# Reading mutations in a minibinder for an XRE-family regulator

The starting design is a 64-residue, three-helix minibinder set against a transcriptional regulator from Pseudobutyrivibrio that contains an XRE-family helix-turn-helix domain. All structures and binding effects here are computed rather than measured, and may be mistaken.

Target sequence: MDTLMTGKDFIARLDELLNERCMSDSDIHKKVKLSSGTISKMRSNGSDPTFRTIQLVCIALGVSLSEFFDTNKKPQNGDYFSEYELELVALSRKANPEQKGRLQAYAEGLVGN

Starting binder sequence: SMSPRTAGNLALAIIAEVIPTVRGPPEARRALRSLDLIERHYRRNGLPPPSRRLRRLRRQARAA

A model of the two together, with the target as the first chain:
Amino acid sequence: MDTLMTGKDFIARLDELLNERCMSDSDIHKKVKLSSGTISKMRSNGSDPTFRTIQLVCIALGVSLSEFFDTNKKPQNGDYFSEYELELVALSRKANPEQKGRLQAYAEGLVGN
Amino acid sequence: SMSPRTAGNLALAIIAEVIPTVRGPPEARRALRSLDLIERHYRRNGLPPPSRRLRRLRRQARAA
């Protein structure tokens, strides 16, 4: 069993966290100064990320390095957002004041009862 | 039909996108209440809350 983390392992963990946060690759480069091709190249060629790239990704995701690399939390739940749910999160980014109030109420309704 | 995990995660994702647009104390208080509801949801369903993210979001809302 290979004990070294690879670029593919990094991408797999990134995808888990993106799904949990309803984010895409483009959301990462919007939040931090990371070249828009960096993640797509890692997906296609499996290259290892630089330490700077790992740090920027963690900043964009709002997680610590330890949380990013926490293998004890590896999910197997299959609970991924649908395209509709991802679109709803994307709309939340552009919400005007009236829409913001409704989206907050919707979110509270998901968890409030 | 939505699982408790997905419901909490989606609610948190929505609030996380709203928080950067929060302006002033009334909106900050609403956002903080939403985060408290979300944390309670995780706990009552036996799910570990994403405590570091919740702490960061609370800090962001308070700074608004």
């Amino acid at each position: 069993m290979d004990t070294l983390m690879t670029g593919k392992d990094f991408i797999a963990r990134l995808d888990e966290l993106l799904n949990e946060r309803c984010m895409s690759d483009s959301d990462i480069h919007k939040k931090v100064k990371l070249s828009s091709g960096t993640i797509s190249k890692m997906r296609s060629n499996g290259s290892d990320p630089t330490f700077r790239t790992i740090q920027l990704v963690c900043i964009a995701l709002g997680v610590s390095l330890s949380e990013f690399f926490d293998t004890n939390k590896k999910p197997q739940n299959g609970d991924y957002f649908s395209e509709y749910e991802l679109e709803l999160v994307a709309l939340s980014r552009k919400a005007n004041p009236e829409q913001k109030g409704r989206l907050q109420a919707y979110a509270e309704g998901l968890v409030g009862n | 039909s939505m699982s408790p995990r997905t419901a909490g995660n989606l609610a948190l994702a929505i609030i996380a996108e709203v928080i950067p647009t929060v302006r002033g104390p009334p909106e900050a208080r609403r956002a903080l209440r939403s985060l408290d509801l979300i944390e309670r949801h995780y706990r009552r369903n036996g799910l570990p809350p994403p405590s570091r993210r919740l702490r960061r979001l609370r800090r962001q809302a308070r700074a608004a």

Binder helix 1 lies along the target's C-terminal helices, with L10 against target F81, E85 and L110, and I14 against target L88, L103, Y106 and A107. From helix 2, E27 and R30 form salt bridges with target K100 and E108. Helix 3 reaches target R21 and G62 to S64. Each mutant is made from the best design so far, the incumbent, and compared with it.

## 1. V18E and R56L

What do V18E and R56L do to complex formation? They are predicted to disfavour it.

Binder V18 rests against target K100 and Q104, and R56 hydrogen-bonds to the backbone of target G62. The mutant cannot be placed reliably. Glutamate may be costly to bury, and leucine's side chain cannot hydrogen-bond, so either could be responsible.

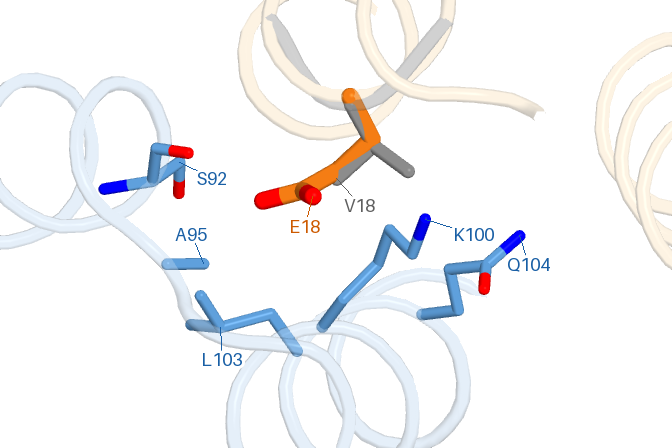
V18E near target K100, L103 and Q104, with the old side chain gray, the new one orange and target residues blue. Here and below, any dashes link polar atoms that lie close in one sampled model; a bond that most other predictions lack is treated as absent in the text.

## 2. A11G and I38M

Do A11G and I38M impair binding? Yes, binding is predicted to suffer.

Binder A11 fits against target A107 and L110, and I38 against V111. No dependable complex emerges for the mutant. Glycine removes a methyl group and tends to loosen helices, while methionine is more flexible than isoleucine; both could weaken this nonpolar patch.

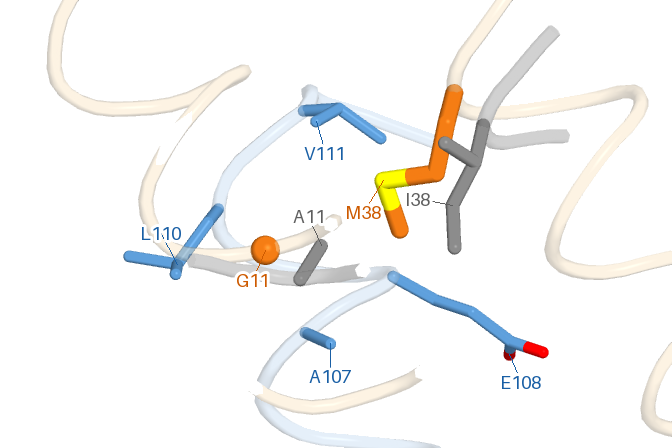
A11G and I38M beside target A107, L110 and V111.

## 3. L10R, R30L and L37F

Relative to the incumbent, would L10R, R30L and L37F be expected to raise or lower binding? Lower it, most likely by a wide margin.

The mutant's placement is uncertain. L10R brings charge to a partly nonpolar site, R30L removes the salt bridge to target E108, and L37F adds bulk beside that same glutamate. Their effects cannot be separated.

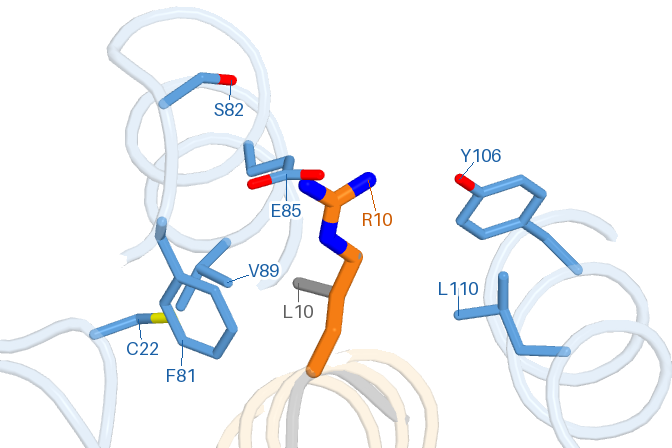
L10R near target F81, E85 and L110.

## 4. V18L and R53L

How do V18L and R53L affect complex formation? They are predicted to favour it, and this mutant becomes the incumbent.

Binder L18 keeps valine's contacts with target K100 and Q104 and also reaches S92 and L103, suggesting a better-filled pocket. R53L removes a positive charge from beside target R21, plausibly relieving repulsion, though leucine finds no lasting partner here. The binder repositions, and either mutation could drive the gain.

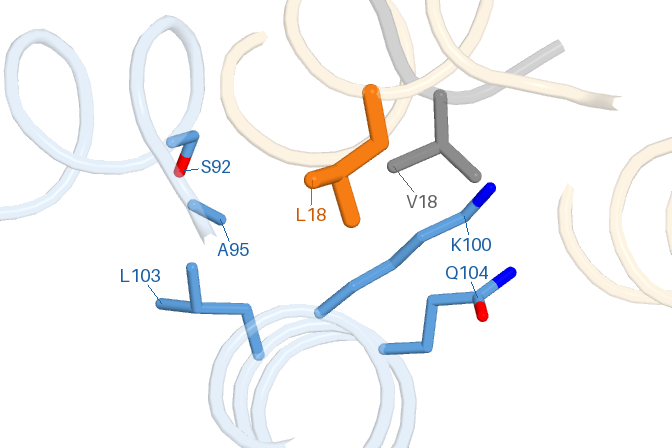
V18L among target S92, K100, L103 and Q104.

## 5. S34N and R56H

Do S34N and R56H impair binding? Yes, severely, according to the prediction.

Binder S34 hydrogen-bonds to target E108, whereas R56 has no persistent partner in this incumbent. The mutant yields no trustworthy arrangement. Asparagine may be too long to reproduce serine's bond, although histidine's part is unknown.

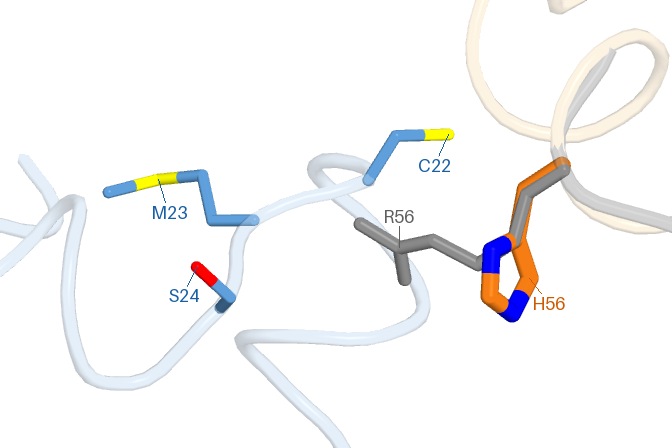
R56H near target C22, M23 and S24.

## 6. E17G, T21S and H41F

Would E17G, T21S and H41F be expected to raise or lower binding? Raise it, most likely; all three enter the incumbent.

Position 17 loses its salt bridge to target R93, and glycine only grazes V89, S92 and R93. Binder S21 still hydrogen-bonds to target K100, and F41 offers target V111 a less polar ring. The binder resettles: L10 gains target Y84 and L88, and L12 gains F81, while T6, A7 and N9 lose contacts. Smaller side chains may permit this seating, but no mutation is tested alone.

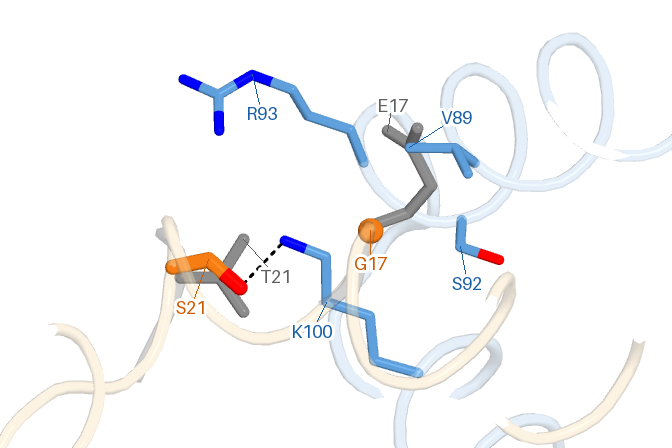
E17G and T21S facing target V89, S92, R93 and K100.

## 7. A13V and R52K

What follows for complex formation from A13V and R52K? It is predicted to be strongly disfavoured.

Binder A13 nestles among target F81, E85 and L88; valine exchanges F81 for V89. K52 meets target G78, losing arginine's backbone hydrogen bond to K73 and contact with P75. As the binder moves, L10 and I14 both leave target L88. Branched valine may be prying helix 1 out of place.

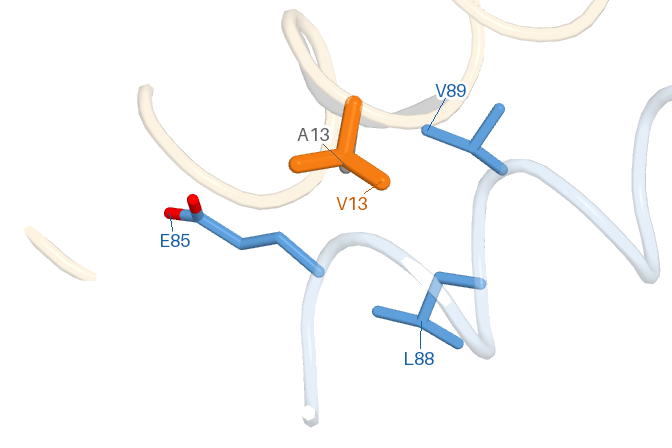
A13V beside target E85, L88 and V89.

## 8. P20A and R52P

Do P20A and R52P impair binding? No, they are predicted to improve it, and both pass into the incumbent.

Binder A20 settles against target R93, which proline only brushed. P52 retains the contact with target P75 without the bond to K73. Proline generally suits a helix's start better than its later turns, so both mutations may steady the fold. The gain comes despite binder R23 nearing the like-charged target K100 and L10 leaving L88.

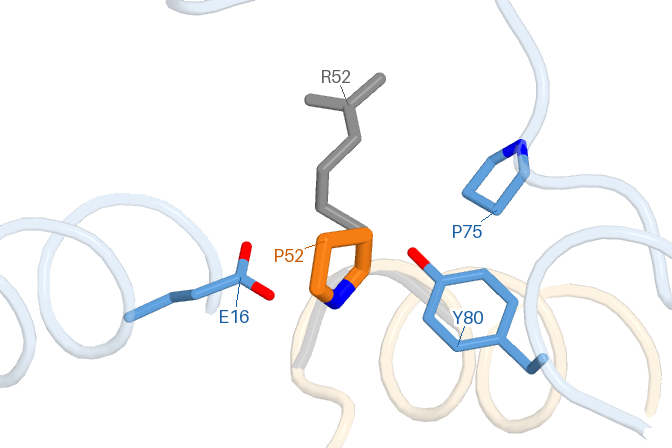
R52P near target E16, P75 and Y80.

## 9. I14N and S34E

Would I14N and S34E be expected to raise or lower binding? Lower it sharply, most likely.

Binder I14 sits amid target L88, L103, Y106 and A107, an oily setting ill suited to asparagine. S34 hydrogen-bonds to target Q104 and E108, and glutamate could repel the latter. The mutant has no credible placement, so both explanations remain inferences.

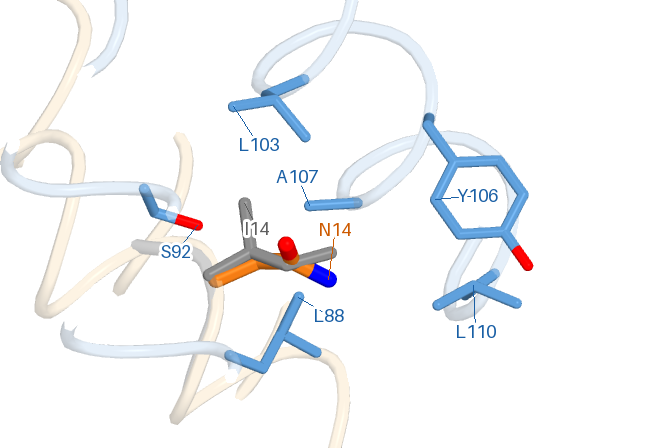
I14N among target L88, L103, Y106 and A107.

## 10. N45H, S51T and R59E

What effect do N45H, S51T and R59E have on complex formation? They are predicted to leave it essentially unaffected, so the incumbent stands.

None of these binder positions holds onto the target before or after, which probably explains why even a charge reversal is tolerated.

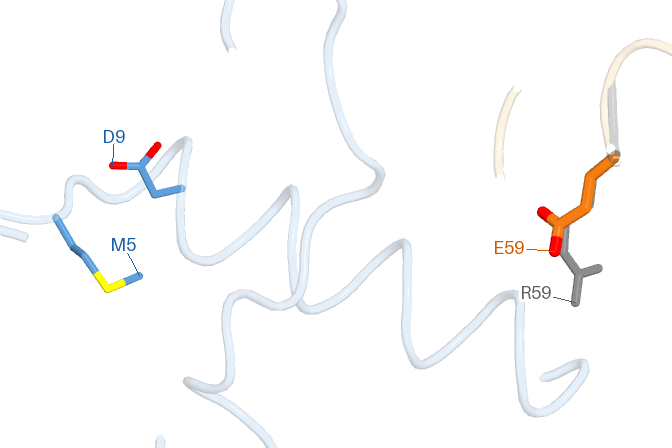
R59E with target M5 and D9.

## 11. V22P and S51T

Do V22P and S51T impair binding? No, predicted binding stays about level, and neither is retained.

In the binder's loop, proline skims target K100 just as valine did. T51 picks up target A12, P52 meets E16, and L10 regains L88, but these additions bring no evident benefit.

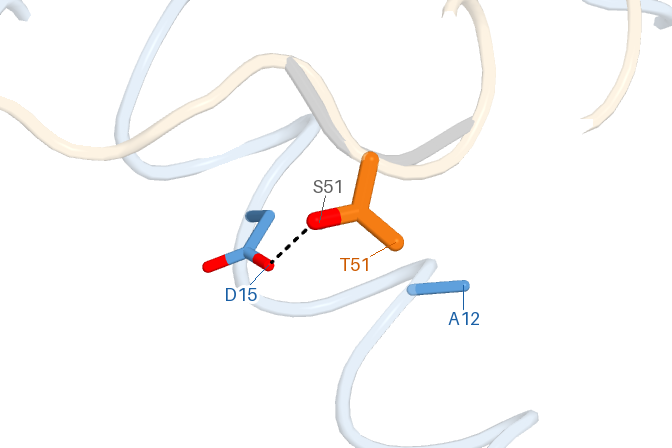
S51T near target A12 and D15.

## 12. S51T and R59E

Would S51T and R59E be expected to raise or lower binding? Neither; it would likely stay much the same, leaving the incumbent in place.

Both positions remain unengaged, so threonine's contact with target A12 is not a consistent feature. Binder L10 again reaches target L88 without apparent gain.

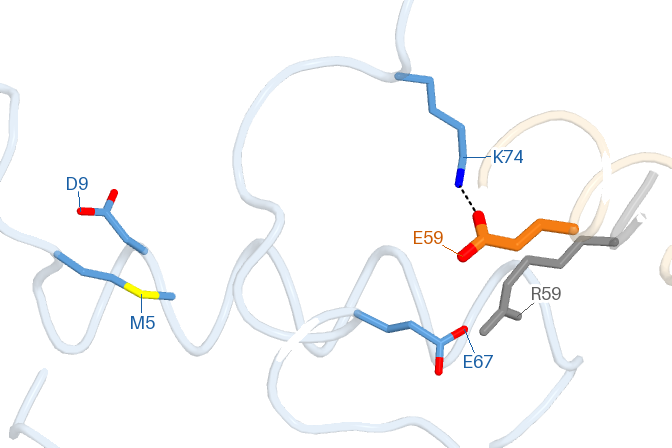
R59E with target M5, D9, E67 and K74.

## 13. A13F, R30W and P52G

How does complex formation respond to A13F, R30W and P52G? It is predicted to be heavily disfavoured.

Binder F13 touches target F81 and V89 but gives up E85 and L88. W30 keeps target Q104 without the salt bridge to E108, and G52 lets go of P75. The binder slides, taking I14 off target L88. As with valine, crowding at position 13 is plausible, though the other losses could matter as much.

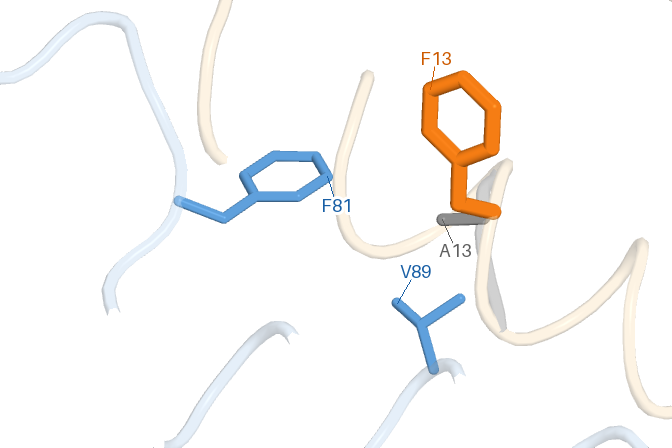
A13F beside target F81 and V89.

## 14. N9I and I14L

Do N9I and I14L impair binding? Yes, the prediction is for weaker binding.

Binder I9 adds target F81 to the existing E85 contact. L14 keeps target Y106 and A107 and gains a backbone hydrogen bond with S92, but loses L88 and L103; binder A13 also leaves L88. This suggests that shape matters at position 14 as well as hydrophobicity.

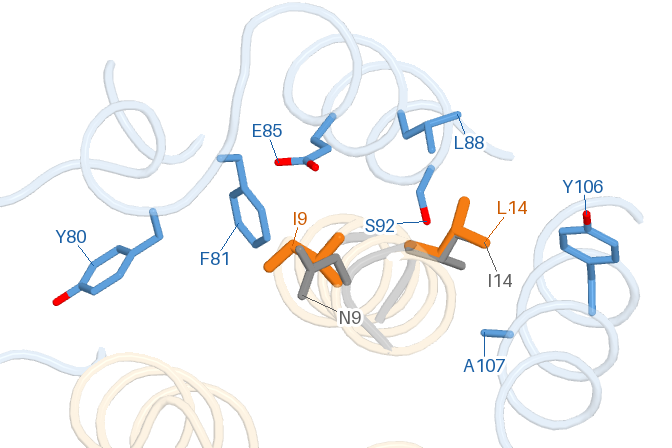
I14L and N9I near target F81, E85, L88, Y106 and A107.

## 15. G17V, L18M and R59M

Would G17V, L18M and R59M be expected to raise or lower binding? Lower it greatly, most likely.

No convincing complex is obtained. Valine may crowd target V89, S92 and R93, which glycine scarcely reaches, and methionine may fit less snugly than leucine between S92 and L103. Binder position 59, free of the target and tolerant of glutamate, is a less likely cause.

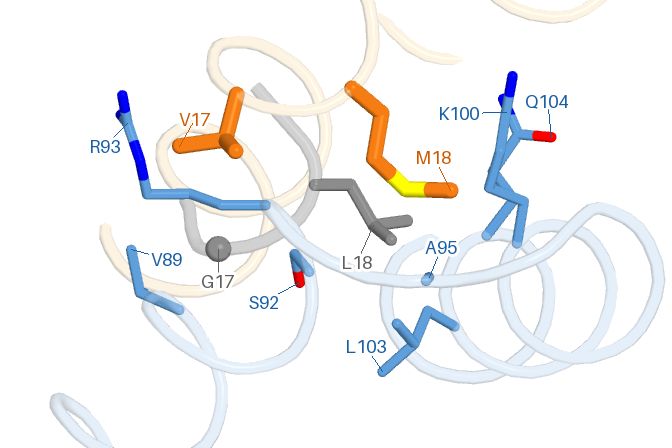
L18M and G17V facing target V89, S92, R93, K100 and L103.

## 16. N45H and R59E

What do N45H and R59E mean for complex formation? It is predicted to be about unchanged, and the incumbent stays.

Binder H45 remains clear of the target. E59 comes just within reach of target K74, apparently too loosely for their opposite charges to help.

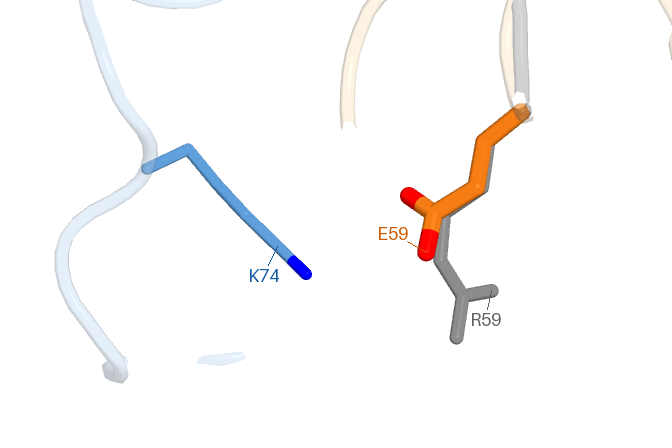
R59E near target K74.

## What this target wants from a binder

The best design is mutant 8, carrying E17G, V18L, P20A, T21S, H41F, R52P and R53L. It is predicted to bind far better than the start, with a confidently modelled interface.

Final binder sequence: SMSPRTAGNLALAIIAGLIASVRGPPEARRALRSLDLIERFYRRNGLPPPSPLLRRLRRQARAA

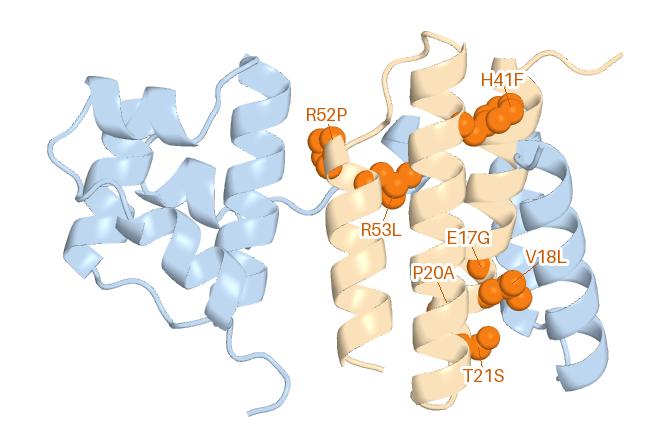
The final complex, with the target pale blue, the binder pale orange and side chains that differ from the start as orange spheres.

The predictions favour a closely fitted, largely nonpolar helix 1: isoleucine at binder position 14 against target L88, L103, Y106 and A107, and leucine at 18 between S92 and Q104. Leucine at 10 meets target Y84, and small residues suit 11, 13 and 17.

On helix 2, they favour keeping E27 opposite target K100, R30 opposite E108, and S34 bonded to Q104 and E108, with hydrophobic I38 and F41 covering V111. On helix 3, P52 rests on target P75, L53 lies against Y80 and F81, and R56 hydrogen-bonds to N77 and the P75 backbone. The substitutions tried at binder positions 22, 45 and 51, and glutamate at 59, appear to matter little.

The predictions argue against charged or polar residues at 10, 14 or 18, added bulk at 13 or 17, and disrupting the bonds to target E108. Because every mutant combines mutations, these preferences remain inferences about individual positions.